# Refining a nanobody against an MmcQ/YjbR family protein

A loop tyrosine, offering both an aromatic ring and a hydroxyl group, marked the site on this target, an MmcQ/YjbR family DNA-binding protein from Tessaracoccus. Every structure and outcome described here was computed, not measured.

Target sequence: MPHAFDPHHPTLVRVRQLALALPGAAEKLVVGHPAFYTRKVFAYFGMSYKTGDTWTHNPVSVSVLLPDDERLALLEEARCFVPGYIGPAGFVGVLLDDATDWEEIGELLEESFRLTAGARLVAALDGRHRSS

Starting nanobody (VHH): QVQLQESGGGLVQPGGSLTLSCAASGYTRSIIIMGWFRQAPGKENEGVAAIFIGDGIATYADSVKGRFTISRDNAKDTVYLRMNSLKPEDTAIYYCASLSALSGPSDEYDYWGQGTQVTVSS

The two are predicted to dock like this:
């Protein structure tokens, strides 16, 4: 496959750690990209996107599912993008670099998890927050 | 949720042509791939063709390359399988399937149609 991702990229490892800390979360490949899921996928790593006629493949990035108003607000920021293939489903991509606020990324992952995981897993997450 | 409905199956002579349609309904904006599978009596389910809804890139099983064409009409949420130069071994139930951006625990297609019979006989 042209444009293969690095499965050991340090930023992917960090995203994986945050995503897999959520109750019931697991990882698979969807169309060659890491996807984090419970009952449904709540995050993707490295989704390609298009600017004009130019594709950027395997950017260091995480894409999450958000309500339309929050997604549209984030898309006003330069670091955010509409990921290819999954954008119409409601995902927004966030480029990651040395300036990344990892508390924010954790919050985005949790919000996407809350939209997708169902009440039982959301309750499990809320129980962990009280215990910790 | 997504619902898929196939149509266009039937009886055709060897060398003939047939076009299958698959109409998607429901939350179709989540669909990233639609494809066709087939199952002949006594055989395993076989992928035939698939198309990415966003850019139209298509893939084919070796057994149908050059004879079958998958295409899309995104305005109607419909994909087509045009089957030319049909052979008796193409006889099968043809199923439409879709993969969602929100797919669950499986890497496989998550929504399936009911199937449409294609019979190629003299």
């Amino acid at each position: 496959m042209p444009h293969a991702f690095d499965p050991h990229h340090p930023t992917l490892v960090r995203v994986r750690q945050l995503a897999l800390a959520l109750p019931g979360a697991a990882e698979k490949l969807v169309v060659g990209h890491p996807a984090f899921y419970t009952r449904k996928v709540f995050a993707y790593f490295g989704m390609s996107y298009k600017t004009g006629d130019t594709w950027t493949h395997n950017p260091v990035s995480v894409s999450v599912l958000l309500p339309d108003d929050e997604r549209l607000a984030l898309l006003e920021e330069a670091r955010c993008f509409v990921p290819g293939y999954i954008g119409p489903a409601g995902f927004v991509g966030v480029l990651l670099d040395d300036a990344t606020d990892w508390e924010e990324i954790g919050e985005l992952l949790e919000e996407s998890f809350r939209l997708t995981a169902g009440a039982r897993l959301v309750a499990a997450l809320d129980g962990r927050h009280r215990s910790s | 949720q997504v619902q898929l409905q196939e149509s266009g199956g039937g009886l055709v002579q060897p060398g003939g042509s047939l076009t299958l349609s698959c109409a998607a309904s429901g939350y179709t904006r989540s669909i990233i791939i639609m494809g066709w599978f087939r199952q002949a009596p006594g055989k395993e389910n076989e992928g035939v063709a698939a198309i990415f809804i966003g850019d139209g890139i298509a893939t084919y099983a070796d057994s149908v390359k050059g004879r079958f064409t998958i295409s899309r009409d995104n305005a109607k949420d419909t994909v087509y399988l045009r089957m030319n130069s049909l052979k008796p071994e193409d006889t099968a139930i043809y199923y439409c399937a879709s993969l969602s951006a929100l797919s669950g625990p499986s890497d496989e297609y998550d929504y399936w149609g009911q199937g449409t019979q294609v019979t190629v006989s003299s």

Numbering is sequential along each chain and follows no antibody scheme. That tyrosine, Tyr85, met the nanobody's CDR1 and CDR2 loops, while CDR3 reached target Lys28, Val41 and Phe91. Each step modified the incumbent, the best design so far.

## Step 1: Ile32 to Trp

Changing Ile32 to Trp in CDR1 ranked the design far lower than the start. Isoleucine had rested against target Tyr85, whereas the variant could not be placed confidently. The bulky indole may not have fitted these surroundings.

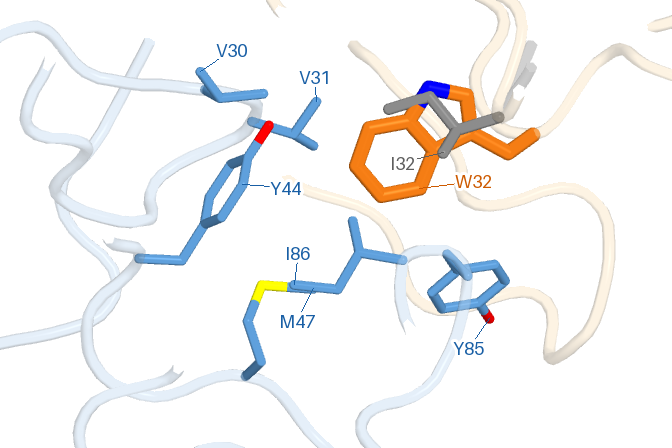
Ile32 to Trp near target Val30, Tyr85 and Ile86, with the old side chain gray, the new one orange and target residues blue. In every panel, a dashed line is a polar contact in that particular model; the text counts only contacts that most of the models share.

## Step 2: Tyr27 to Arg, Ser103 to Asp, Pro105 to Lys

Together, Tyr27 to Arg, Ser103 to Asp and Pro105 to Lys ranked far lower. In CDR1, Tyr27 had hydrogen-bonded to the backbone of target Ala89. In CDR3, Ser103 had bonded to target Lys28 and Val41, and Pro105 had touched target Tyr37. No reliable complex emerged, and none of the new charges could be blamed individually.

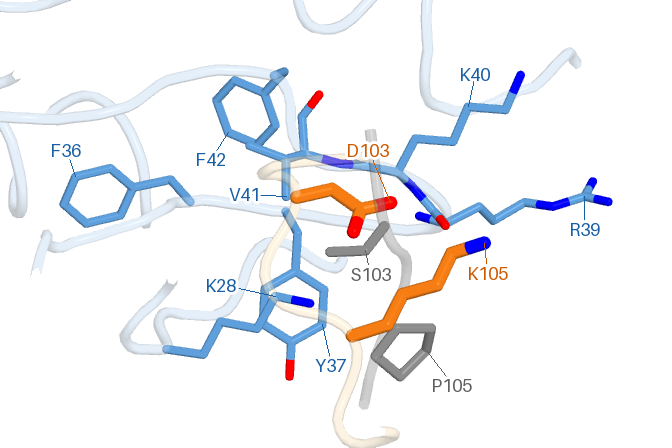
Ser103 to Asp and Pro105 to Lys, overlaid on the earlier pose near target Lys28, Tyr37 and Val41.

## Step 3: Arg29 to Ser, Ile32 to Ala, Asp55 to Asn

Combining Arg29 to Ser, Ile32 to Ala and Asp55 to Asn gave much weaker predicted binding. Binder Arg29 had packed against target Pro88 and bonded to its backbone, while the other two had engaged target Tyr85. The variant's placement was uncertain. Shortening the CDR1 side chains may have cost packing, but no substitution was isolated.

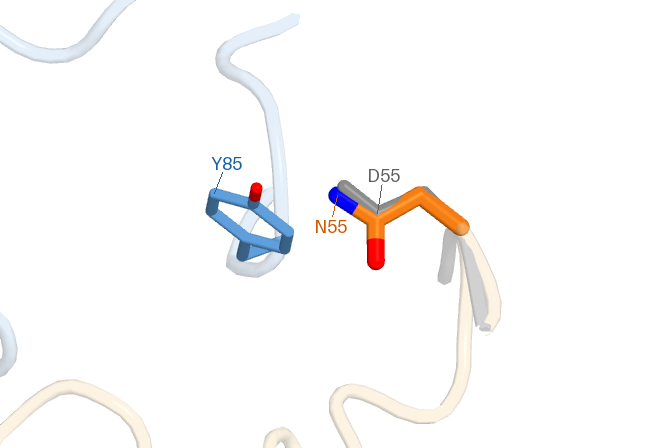
Asp55 to Asn, overlaid on the earlier pose beside target Tyr85.

## Step 4: Leu102 to Asp

Leu102 to Asp in CDR3 ranked far lower, leaving the start as incumbent. Leucine had lain against target Phe91, and the variant found no dependable orientation. A carboxylate, costly to strip of water, probably suited that nonpolar neighbor poorly.

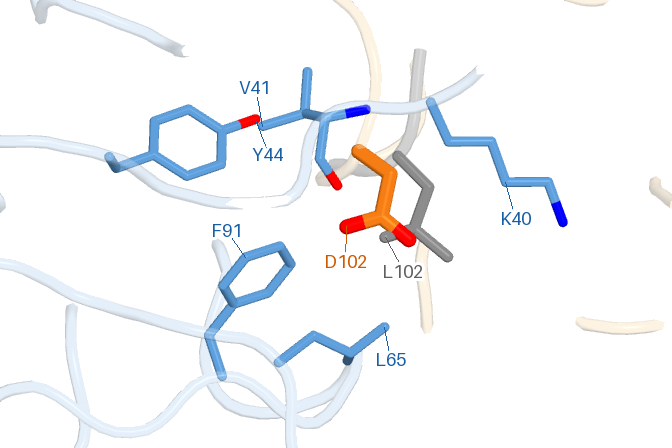
Leu102 to Asp, overlaid on the earlier pose near target Lys40 and Phe91.

## Step 5: Gly54 to Gln

Gly54 to Gln in CDR2 ranked higher and was carried forward. Glycine had made no lasting contact. Glutamine lay against target Tyr85 and hydrogen-bonded to its backbone, so its reach and neutral amide plausibly explained the gain.

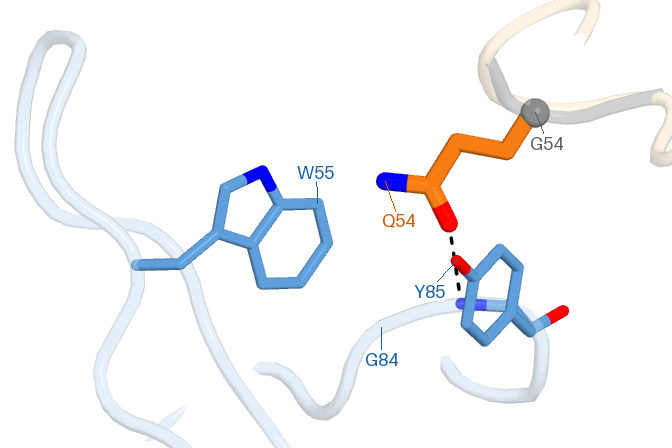
Gly54 to Gln beside target Trp55, Gly84 and Tyr85.

## Step 6: Gln54 to Arg

With Gln54 to Arg, the nanobody was predicted to bind much more weakly than the new incumbent. Arginine touched target Pro88 but gave up the packing and hydrogen bond at target Tyr85. Length alone was evidently insufficient.

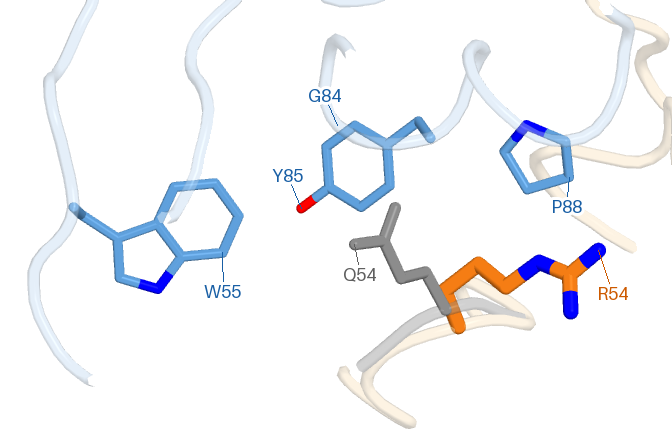
Gln54 to Arg near target Tyr85 and Pro88.

## Step 7: Leu99 to Met

The CDR3 substitution Leu99 to Met ranked lower and was dropped. Leucine had only grazed target Val30, while methionine contacted target Val31. Farther along the loop, the backbone bond to target Val41 moved from Ser103 to Leu102. Ser103 now held target Lys28 through its backbone instead of its hydroxyl, and Ser106 lost its bond to that lysine. This rearrangement may have outweighed the new packing.

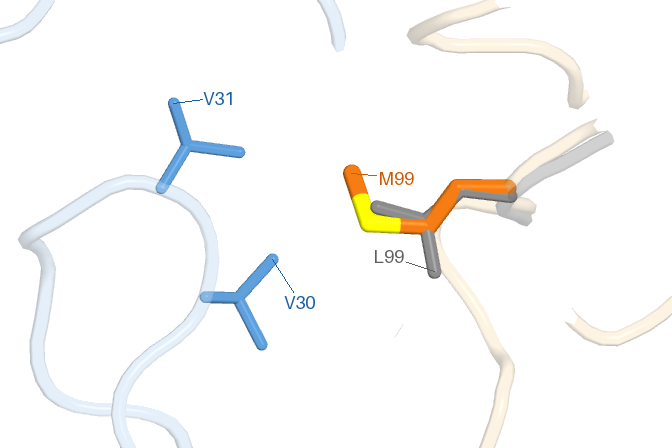
Leu99 to Met beside target Val30 and Val31.

## Step 8: Arg29 to Met

Arg29 to Met left the ranking essentially unchanged, so the incumbent stayed. In that incumbent, arginine simply packed against target Pro88, and methionine did likewise. The positive charge therefore seemed dispensable.

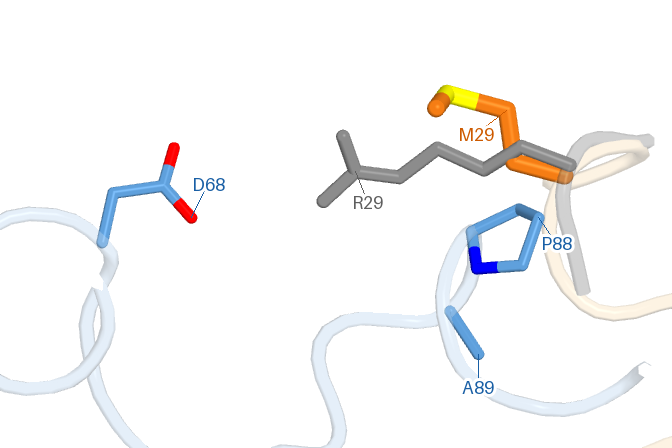
Arg29 to Met near target Asp68, Pro88 and Ala89.

## Step 9: Gly104 to Ala

Predicted binding was far weaker after Gly104 to Ala. Glycine's backbone had bonded to target Lys28, but alanine touched target Tyr37 instead. Binder Ser103 and Ser106 also lost their bonds to that lysine, and the bond to target Val41 again shifted to Leu102. This stretch of CDR3 probably depended on glycine's small size or flexibility.

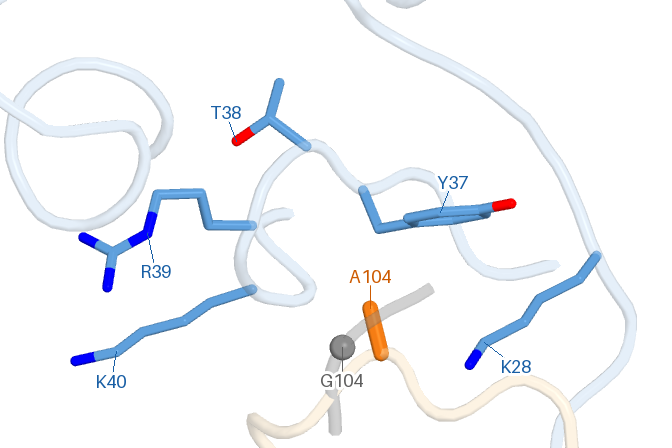
Gly104 to Ala near target Lys28 and Tyr37.

## Step 10: Asp55 to Val

Asp55 to Val in CDR2 ranked lower. Valine preserved the packing against target Tyr85 but could not replace aspartate's hydrogen bond to it, suggesting that the polar contact mattered.

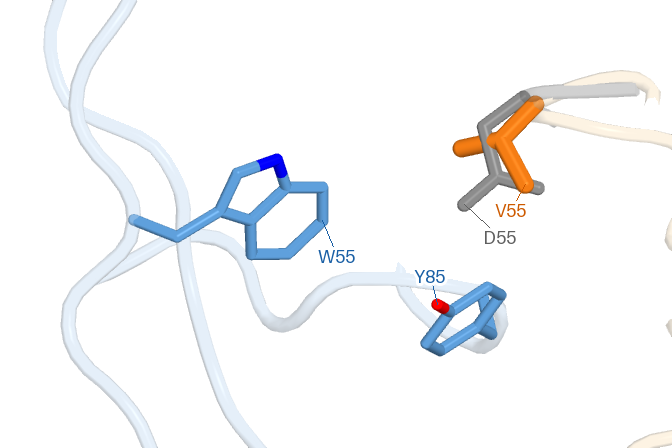
Asp55 to Val beside target Trp55 and Tyr85.

## Step 11: Leu102 to Arg

Leu102 to Arg ranked far below the incumbent. Leucine had nestled against target Lys40 and Phe91, whereas arginine yielded no trustworthy pose. Charges of both signs had now fared badly here, consistent with a hydrophobic contact.

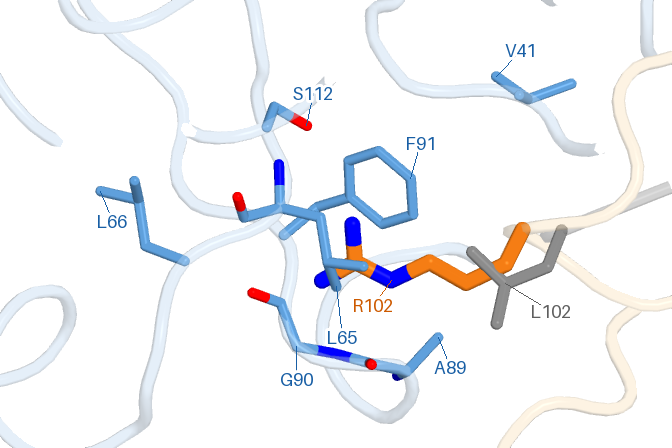
Leu102 to Arg, overlaid on the earlier pose near target Leu65 and Phe91.

## Step 12: Ser103 to Thr

With Ser103 to Thr, the design was predicted to bind more tightly and became the incumbent. Threonine kept the backbone bond to target Val41, lost serine's bond to target Lys28 and gained contact with target Val30. The nonpolar surface of its extra methyl group apparently more than repaid the loss.

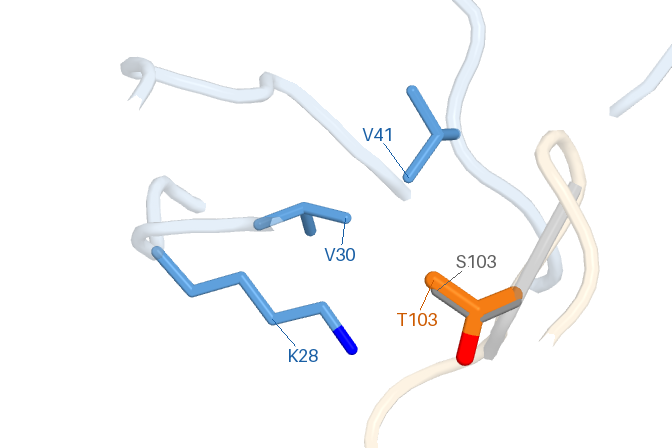
Ser103 to Thr among target Lys28, Val30 and Val41.

## Step 13: Ile32 to Trp

Repeated in the design carrying Gln54 and Thr103, Ile32 to Trp again ranked far lower. Isoleucine had contacted target Tyr85 and Ile86, and its replacement left the complex poorly defined.

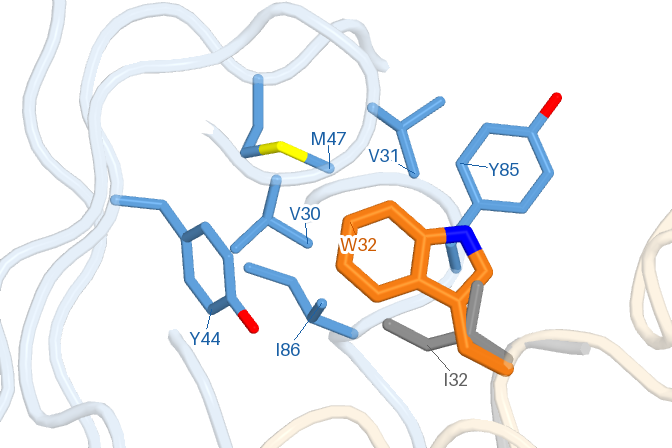
Ile32 to Trp near target Tyr44, Tyr85 and Ile86.

## Step 14: Arg29 to Leu, Ile32 to Trp, Phe52 to Tyr

Together, Arg29 to Leu, Ile32 to Trp and Phe52 to Tyr ranked higher, and all were kept. Tryptophan retained isoleucine's partners, target Tyr85 and Ile86, and added target Val30, Val31, His33, Tyr44 and Met47. Leu29 maintained packing against target Pro88 and gained a backbone bond to target Ala89. In CDR2, Tyr52 touched target Val31 and Tyr85, as phenylalanine had.

Since tryptophan alone had fared badly, one or both companions made the difference. Leu29 may have repositioned CDR1 to admit the indole, but their roles were not separated.

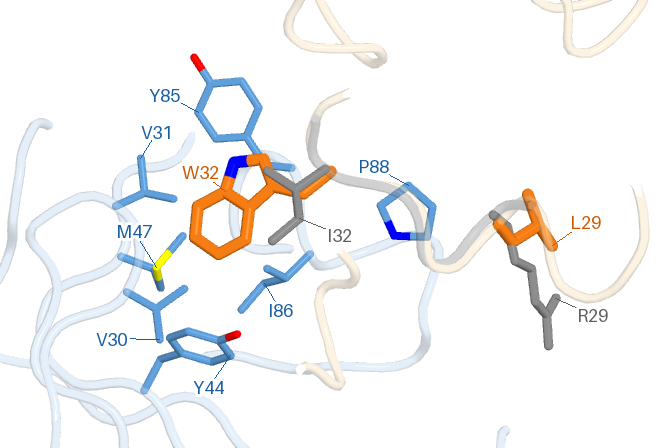
Ile32 to Trp and Arg29 to Leu near target Val31, Tyr44, Tyr85 and Pro88.

## Step 15: Ala101 to Leu

Ala101 to Leu in CDR3 ranked far lower. Alanine had sat against target Ile86 with its backbone bonded to target Tyr44. The variant had no convincing placement, perhaps because leucine lacked room.

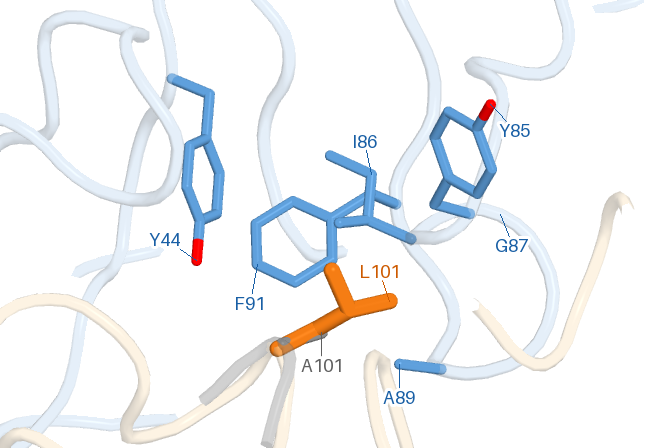
Ala101 to Leu, overlaid on the earlier pose near target Tyr44 and Ile86.

## Step 16: Leu102 to Trp

Leu102 to Trp greatly weakened predicted binding. Tryptophan still touched target Phe91 but left target Lys40, instead packing against target Ala89 and bonding to its backbone. Binder Tyr27 and Leu29 both lost their bonds to that alanine, so the local gain seemingly came at CDR1's expense.

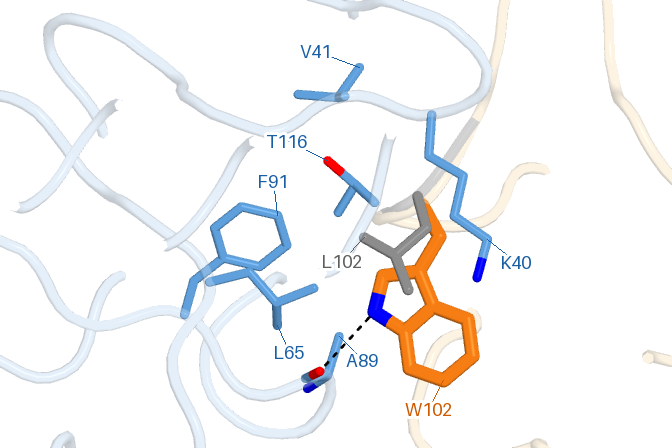
Leu102 to Trp near target Lys40, Ala89 and Phe91.

## The resulting design and the target's preferences

The best design came from step 14 and ranked far higher than the start. It carried Arg29 to Leu, Ile32 to Trp, Phe52 to Tyr, Gly54 to Gln and Ser103 to Thr, and its interface was modelled with confidence.

Final sequence: QVQLQESGGGLVQPGGSLTLSCAASGYTLSIWIMGWFRQAPGKENEGVAAIYIQDGIATYADSVKGRFTISRDNAKDTVYLRMNSLKPEDTAIYYCASLSALTGPSDEYDYWGQGTQVTVSS

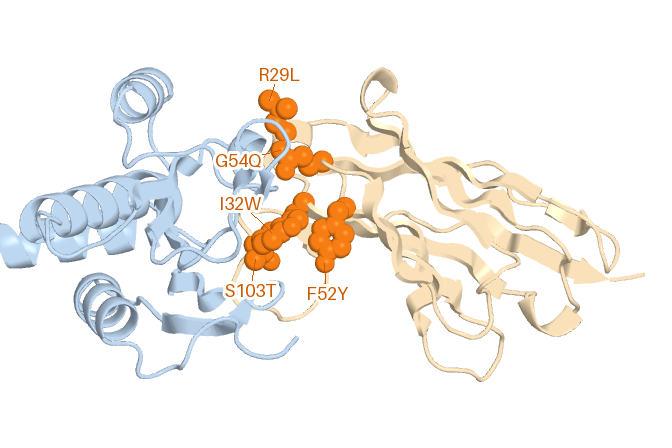
The final complex, with the target pale blue, the binder pale orange and side chains that differ from the start as orange spheres.

The predictions favored surrounding target Tyr85 with an aromatic residue at binder position 52, glutamine at 54 and a hydrogen-bonding aspartate at 55. Tryptophan at 32 covered a broad, largely hydrophobic patch, but was favored only alongside Leu29 and Tyr52. Binder Tyr27 and Leu29 held the backbone of target Ala89.

In CDR3, the models preferred compact residues: alanine at 101, a medium-sized hydrophobic leucine at 102, threonine at 103 and glycine at 104. They disfavored charge or a large ring at 102, added bulk at 101 or 104, arginine at 54, valine at 55, and substitutions that shifted the loop's backbone bonds to target Lys28 and Val41.